The target is a prokineticin domain-containing protein from Araneidae.

Target sequence: MKYFLVLVLCLFLVKEGTAKCCDGPEDCGPGECCTSKGKYGWCEKFSEKDEECARGVLSSGLYPNRCPCVEGFECKPTKEYYYKGLAIPTDYKCVN

Starting minibinder sequence: SKEKVKEAKVLMIFIFIDILEETLENNPGIFRFLLRELAGRGAKDTQSIKKIMTEEFQTFLDVLEPYLEEAFANDD

Here is the predicted structure of the unmutated complex.
Amino acid sequence: MKYFLVLVLCLFLVKEGTAKCCDGPEDCGPGECCTSKGKYGWCEKFSEKDEECARGVLSSGLYPNRCPCVEGFECKPTKEYYYKGLAIPTDYKCVN
Amino acid sequence: SKEKVKEAKVLMIFIFIDILEETLENNPGIFRFLLRELAGRGAKDTQSIKKIMTEEFQTFLDVLEPYLEEAFANDD
């Protein structure tokens, strides 16, 4: 069953580090969000001052590769490119 | 390196915009399809479609960033 393989991988990765597998924010502890790194989610701490942060949240409730900022900070772009009439904000970091 | 991953993402975004612009200009069916699919998100013309689709592509690249970092791990 494919969910069994996901469970095994999550248990292995928890042993190797601090990240926890998740399917949503309820699977993570206080001060953590569920980040998406493809098909699987990982619990990570909210981003702090000058750390990279998520531009937004996926429809699944997971955050793309990064967490939102801790209370008191906003996730804002620190660089912007212009290409063919589009503004492309990048390098999102937590600022206050 | 992290800087090379960032540069690669920006380049991929520019290439995506080029392909999208050409596709919308040369394929009225695709243009109409995207207008319908993205209407609830404010799509009303080529420029708004490009903006919405580019934002989605950026999110896609953000999710894939760990694999891009792996690809550039031997950056020398």

All structures and binding outcomes here are computed predictions, and none has been measured.

## Lys50Arg and Glu55Tyr

Binder Lys50 rests against target Leu86, while the backbone of binder Glu55 hydrogen-bonds to target Arg55. Are Lys50Arg and Glu55Tyr tolerated without loss of affinity?

Yes, and predicted affinity even improves, so this variant becomes the parent for further substitutions. Arg50 hydrogen-bonds to the backbone of target Lys84, and Tyr55 lies against target Arg55. Binder Thr54 gains contact with target Leu86, though binder Glu21 loses its salt bridge to target Lys84. Aromatic rings pair well with arginine, but either substitution could explain the gain.

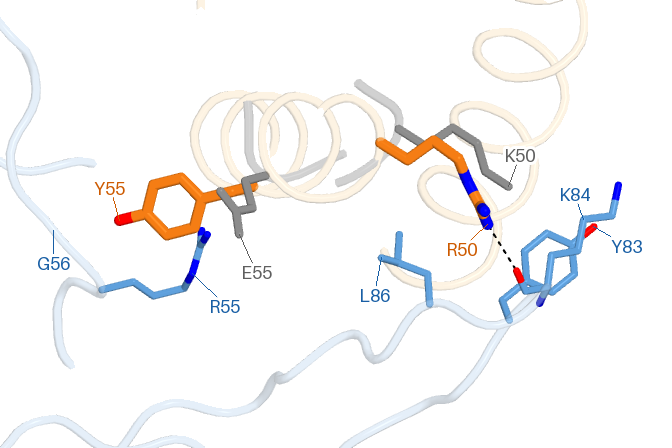
Lys50Arg and Glu55Tyr near target Arg55, Lys84 and Leu86, with old side chains gray, new ones orange and target residues blue. Dashes in these pictures mark polar contacts in a single prediction; the text goes by what most predictions agree on, which may be fewer bonds.

## Phe14Tyr, Phe31Arg and Val63Glu

Binder Phe14 nestles among target Tyr81, Tyr83 and Ile88, binder Val63 touches target Pro64, and binder Phe31 has no consistent partner. Is the Phe14Tyr, Phe31Arg and Val63Glu variant affinity-enhancing, affinity-reducing or neutral?

Strongly affinity-reducing, by prediction. No reliable binding pose emerges, perhaps because Glu63 puts a charge where a nonpolar side chain sat.

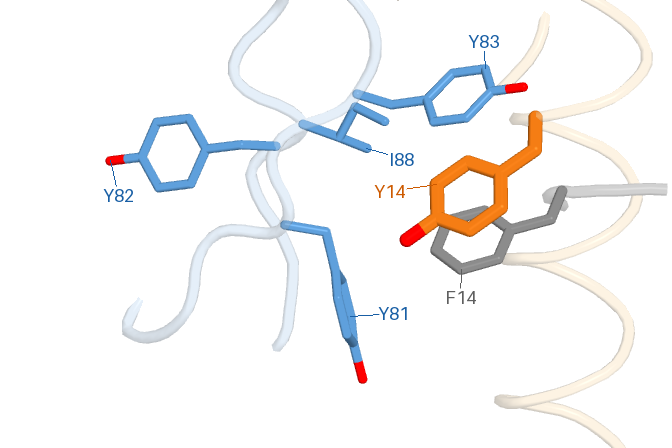
Phe14Tyr beside target Tyr81, Tyr83 and Ile88.

## Phe14Tyr and Val63Glu

Keeping binder Phe31 confines the changes to the contacts with the target's tyrosine patch and Pro64. Do Phe14Tyr and Val63Glu make a stronger binder than the parent, or a weaker one?

A far weaker one in the model, again without a convincing pose. The loss therefore does not require Phe31Arg.

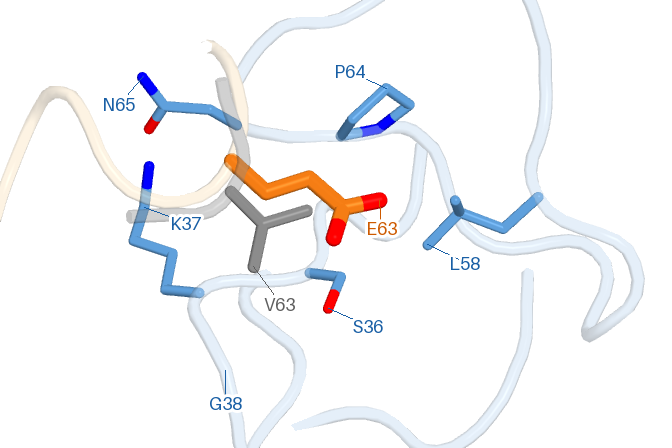
Val63Glu overlaid on the parent's pose, near target Lys37, Leu58 and Pro64.

## Val10Ile and Pro66Leu

Binder Val10 touches target Tyr81, and binder Pro66 touches target Asn65. Do Val10Ile and Pro66Leu weaken binding?

Yes, predicted binding falls sharply, leaving no dependable pose. Both replacements are bulkier and may crowd their partners, and removing proline could also reshape the binder's third helix.

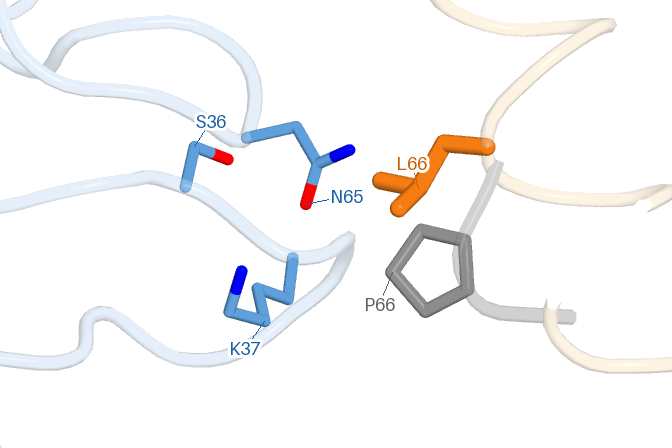
Pro66Leu overlaid on the parent's pose, near target Lys37 and Asn65.

## Phe14Ile and Thr59Asp

Binder Phe14 sits in the tyrosine patch, while binder Thr59 hydrogen-bonds to target Arg55 and touches target Pro64. Can the parent take Phe14Ile and Thr59Asp without losing affinity?

No, much of the predicted affinity is lost, and the binder cannot be placed reliably. Losing the aromatic ring, burying a charge, or both may be responsible.

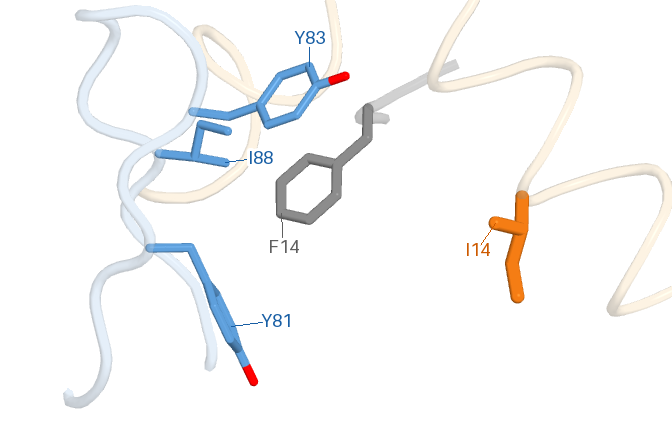
Phe14Ile overlaid on the parent's pose, beside target Tyr81, Tyr83 and Ile88.

## Gln47Leu and Val63Glu

Binder Gln47 hydrogen-bonds to the backbone of target Gly85, and binder Val63 meets target Pro64. Do Gln47Leu and Val63Glu enhance affinity, reduce it or leave it alone?

They greatly reduce computed affinity, with no trustworthy pose. Leucine's side chain cannot hydrogen-bond, but Val63Glu is the recurring suspect, this time without Phe14Tyr.

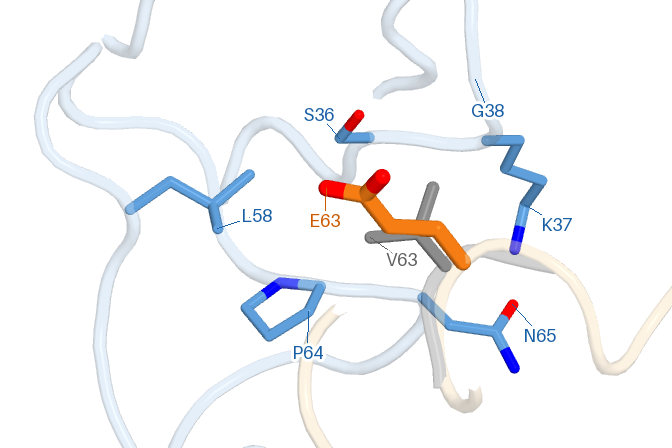
Val63Glu placed on the parent's pose, near target Ser36, Leu58 and Pro64.

## Phe14Ile and Ile17Val

Binder Ile17 touches target Tyr83, Leu86 and Ile88, one helical turn from where binder Phe14 meets the tyrosines. Which better describes the Phe14Ile and Ile17Val variant: stronger than the parent, or weaker?

Weaker, as modelled. Both smaller residues pack against target Tyr83 alone. Salt bridges form from binder Lys6 and Glu21 to target Asp91 and Lys84, respectively, but apparently cannot make up for the lost hydrophobic coverage.

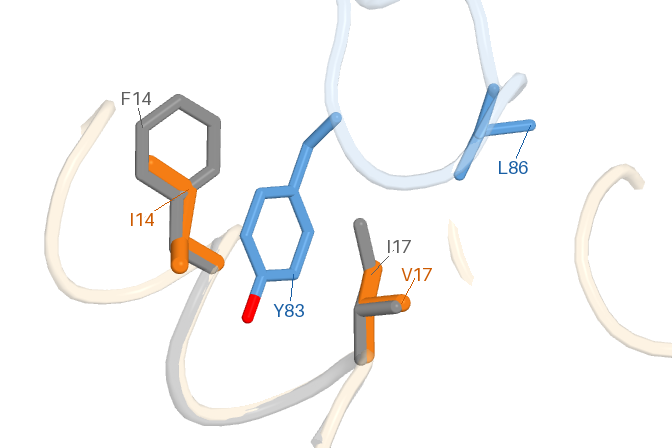
Phe14Ile and Ile17Val near target Tyr83 and Leu86, with the parent overlaid on the new pose.

## Asp18Asn and Tyr67Val

Binder Asp18 hydrogen-bonds to target Tyr83 and forms a salt bridge with target Lys84. Binder Tyr67 hydrogen-bonds to the backbone of target Lys37. Do Asp18Asn and Tyr67Val weaken binding?

Yes, severely in the prediction, which offers no credible pose. Asparagine lacks the charge and valine the hydroxyl that the parent uses, and either loss could matter.

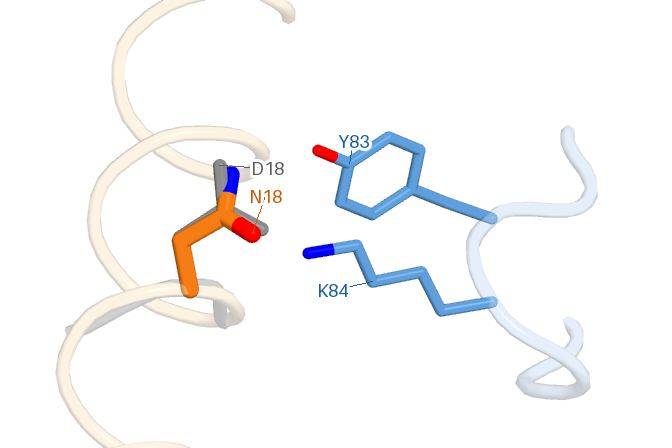
Asp18Asn overlaid on the parent's pose, beside target Tyr83 and Lys84.

## Tyr55Glu and Thr59Asp

Binder Tyr55 and Thr59 both engage target Arg55, and the threonine also touches target Pro64. Does affinity survive Tyr55Glu and Thr59Asp?

No, predicted affinity drops steeply and the pose becomes uncertain. The starting design docks with Glu55, so suspicion falls on Thr59Asp, whose carboxylate may fit poorly against the proline.

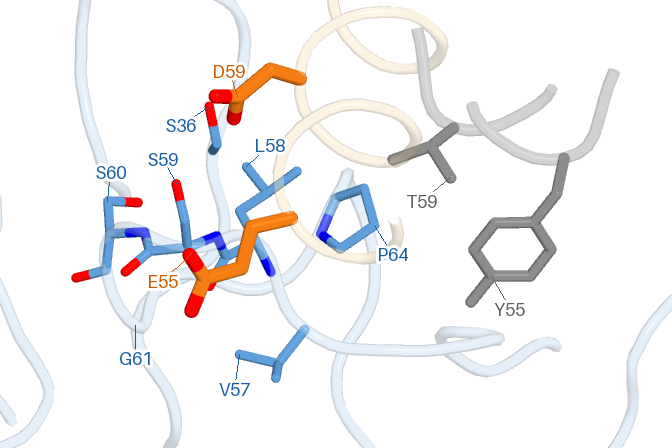
Tyr55Glu and Thr59Asp overlaid on the parent's pose, near target Val57, Leu58 and Pro64.

## Phe14Tyr, Lys51Glu and Val63Glu

Binder Lys51 only grazes target Leu86, while binder Phe14 and Val63 cover the target's tyrosines and Pro64. Are Phe14Tyr, Lys51Glu and Val63Glu together enhancing, reducing or neutral for affinity?

Heavily reducing, according to the model, with no settled pose. The other two substitutions already do this without Lys51Glu, so we learn little about it.

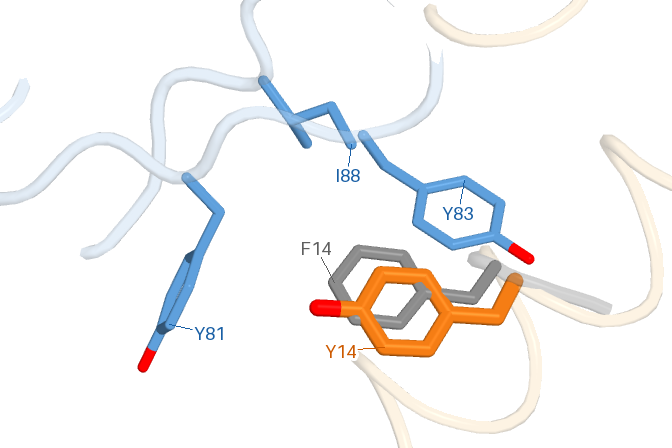
Phe14Tyr overlaid on the parent's pose, beside target Tyr81, Tyr83 and Ile88.

## Gln58Ile, Asp62Gln and Glu69Trp

Binder Gln58 touches target Arg55 and hydrogen-bonds to the backbone of target Pro89. Binder Asp62 forms a salt bridge with that arginine, and binder Glu69 brushes target Arg66. Do Gln58Ile, Asp62Gln and Glu69Trp give a stronger binder or a weaker one?

A much weaker one is predicted, with no clear placement. Removing a hydrogen bond and a charge pair together is a plausible cause.

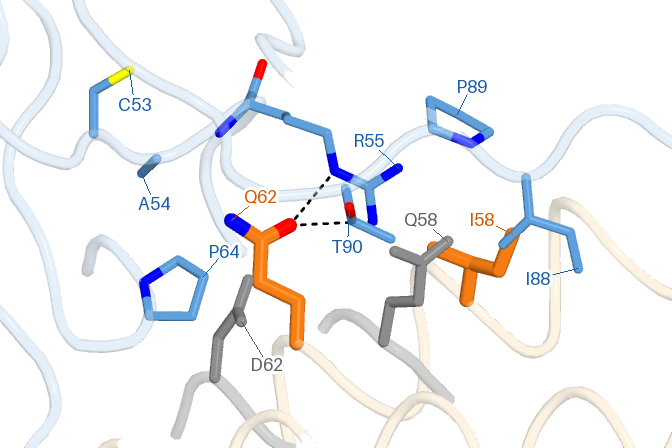
Gln58Ile and Asp62Gln near target Arg55, Pro64 and Pro89.

## Phe14Tyr, Val63Glu and Glu69Lys

Binder Glu69 just reaches target Arg66, beyond the packing contacts of binder Phe14 and Val63. Do Phe14Tyr, Val63Glu and Glu69Lys weaken binding?

Yes, modelled binding is far weaker and the pose unresolved. Reversing the peripheral charge does not rescue the other two substitutions.

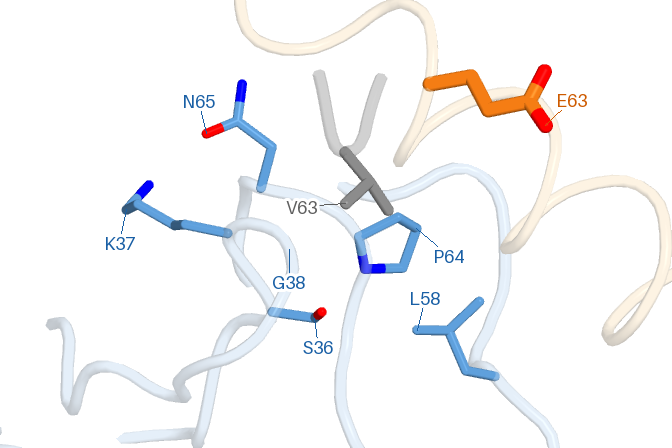
Val63Glu superimposed on the parent's pose, near target Leu58, Pro64 and Asn65.

## Lys51Glu and Leu64Gln

Binder Lys51 skims target Leu86, and binder Leu64 makes no lasting target contact. Are Lys51Glu and Leu64Gln tolerated without loss of affinity?

Yes, predicted affinity even rises, making this the new parent. Glu51 and Gln64 only brush target Leu86 and Gly38, respectively, so their own contacts explain little. The benefit may be indirect: binder Lys6 and Glu21 gain salt bridges to target Asp91 and Lys84, and binder Arg50 takes over from Thr54 against target Leu86.

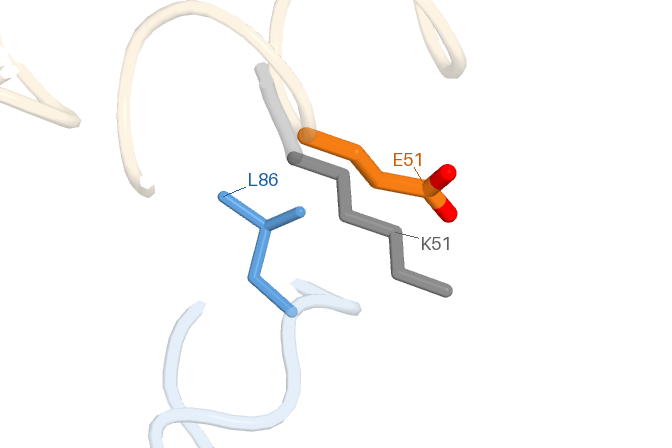
Lys51Glu beside target Leu86.

## Ile13Thr, Phe14Tyr and Val63Ile

Binder Ile13 touches target Ile88, binder Phe14 occupies the tyrosine patch, and binder Val63 now meets target Ser36 and Pro64. Do Ile13Thr, Phe14Tyr and Val63Ile enhance affinity, reduce it or leave it unchanged?

They enhance predicted affinity, and all three carry forward. Ile63 reaches target Lys37, Leu58 and Pro64. Tyr14 keeps both target tyrosines, though it and Thr13 give up packing against target Ile88. Fuller nonpolar contact at position 63 may drive the gain. Since Tyr14 is accommodated here, Val63Glu looks the likelier cause of their shared losses.

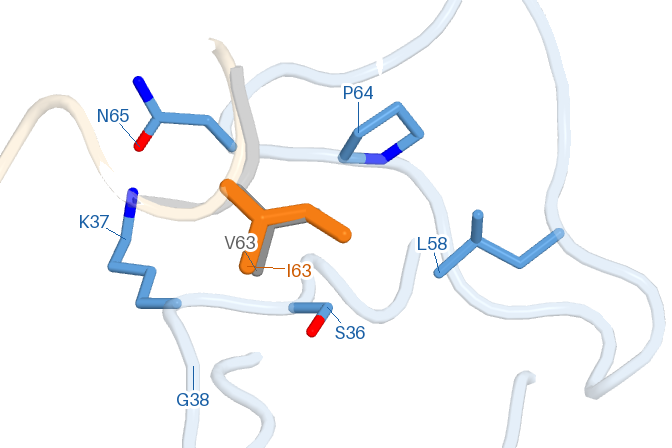
Val63Ile among target Lys37, Leu58 and Pro64.

## Tyr14Phe and Tyr67Ala

Binder Tyr14 lies against target Tyr81 and Tyr83, and binder Tyr67 hydrogen-bonds to the backbone of target Lys37. Is the Tyr14Phe and Tyr67Ala variant stronger than the parent, or weaker?

Neither: it is predicted to bind about equally, so the parent stays. Phe14 regains target Ile88, while Ala67 has no regular partner. Unless the effects cancel, either ring serves at position 14 and the Tyr67 hydrogen bond is dispensable, which points to Asp18Asn in the earlier loss with Tyr67Val.

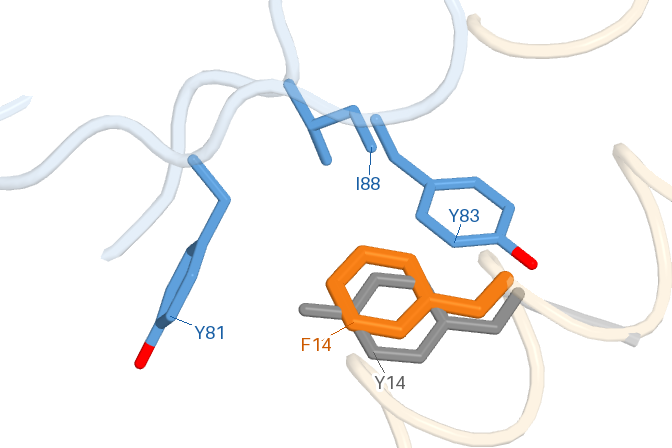
Tyr14Phe near target Tyr81, Tyr83 and Ile88, with the parent overlaid on the new pose.

## Asp62Gln and Glu65Gln

Binder Asp62 and Glu65 form salt bridges with target Arg55 and Arg66, respectively, although Glu65 also sits near the like-charged target Glu52. Do Asp62Gln and Glu65Gln weaken binding?

Yes, predicted binding declines. Gln62 hydrogen-bonds to the backbone of target Cys53 and Arg55, while Gln65 merely grazes target Asn65. Neutral amides seem a poor exchange for acids facing these arginines.

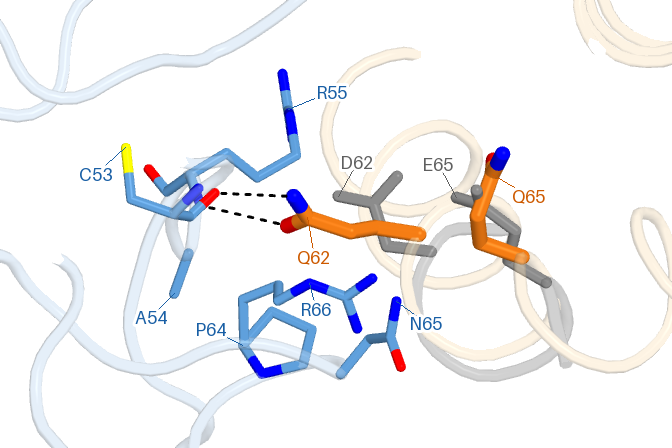
Asp62Gln and Glu65Gln near target Cys53, Arg55, Asn65 and Arg66.

## What this target wants

The best design carries Ile13Thr, Phe14Tyr, Lys50Arg, Lys51Glu, Glu55Tyr, Val63Ile and Leu64Gln. Its interface is confidently modelled, and it is predicted to bind far better than the start.

Final sequence: SKEKVKEAKVLMTYIFIDILEETLENNPGIFRFLLRELAGRGAKDTQSIREIMTYEFQTFLDIQEPYLEEAFANDD

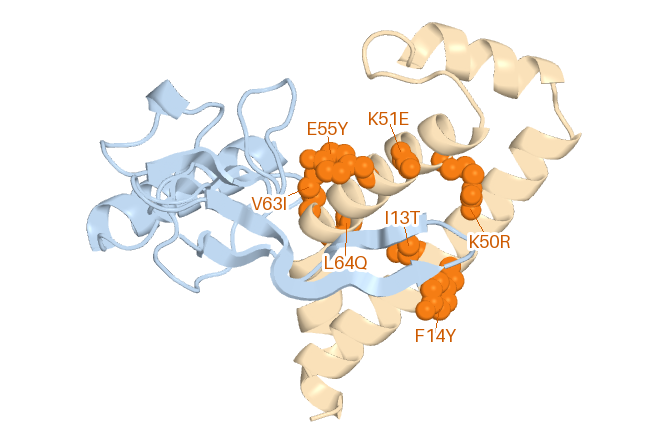
The final complex, with the target pale blue, the binder pale orange and substituted side chains as orange spheres.

On the binder's first helix, the predictions favor an aromatic ring at 14 and isoleucine at 17 to cover target Tyr81, Tyr83, Leu86 and Ile88, with an acid at 18 facing target Lys84. On the third helix, they favor Arg50 and Tyr55 together, uncharged residues at 59 and 63 against target Pro64 (threonine and isoleucine here), and acids at 62 and 65 for target Arg55 and Arg66.

They argue against shrinking binder positions 14 and 17 together, enlarging 10 and 66 together, or neutralizing those acids. Above all, every variant with an acid at 59 or 63 fares far worse. Because the substitutions come in groups, each position's preference remains an inference.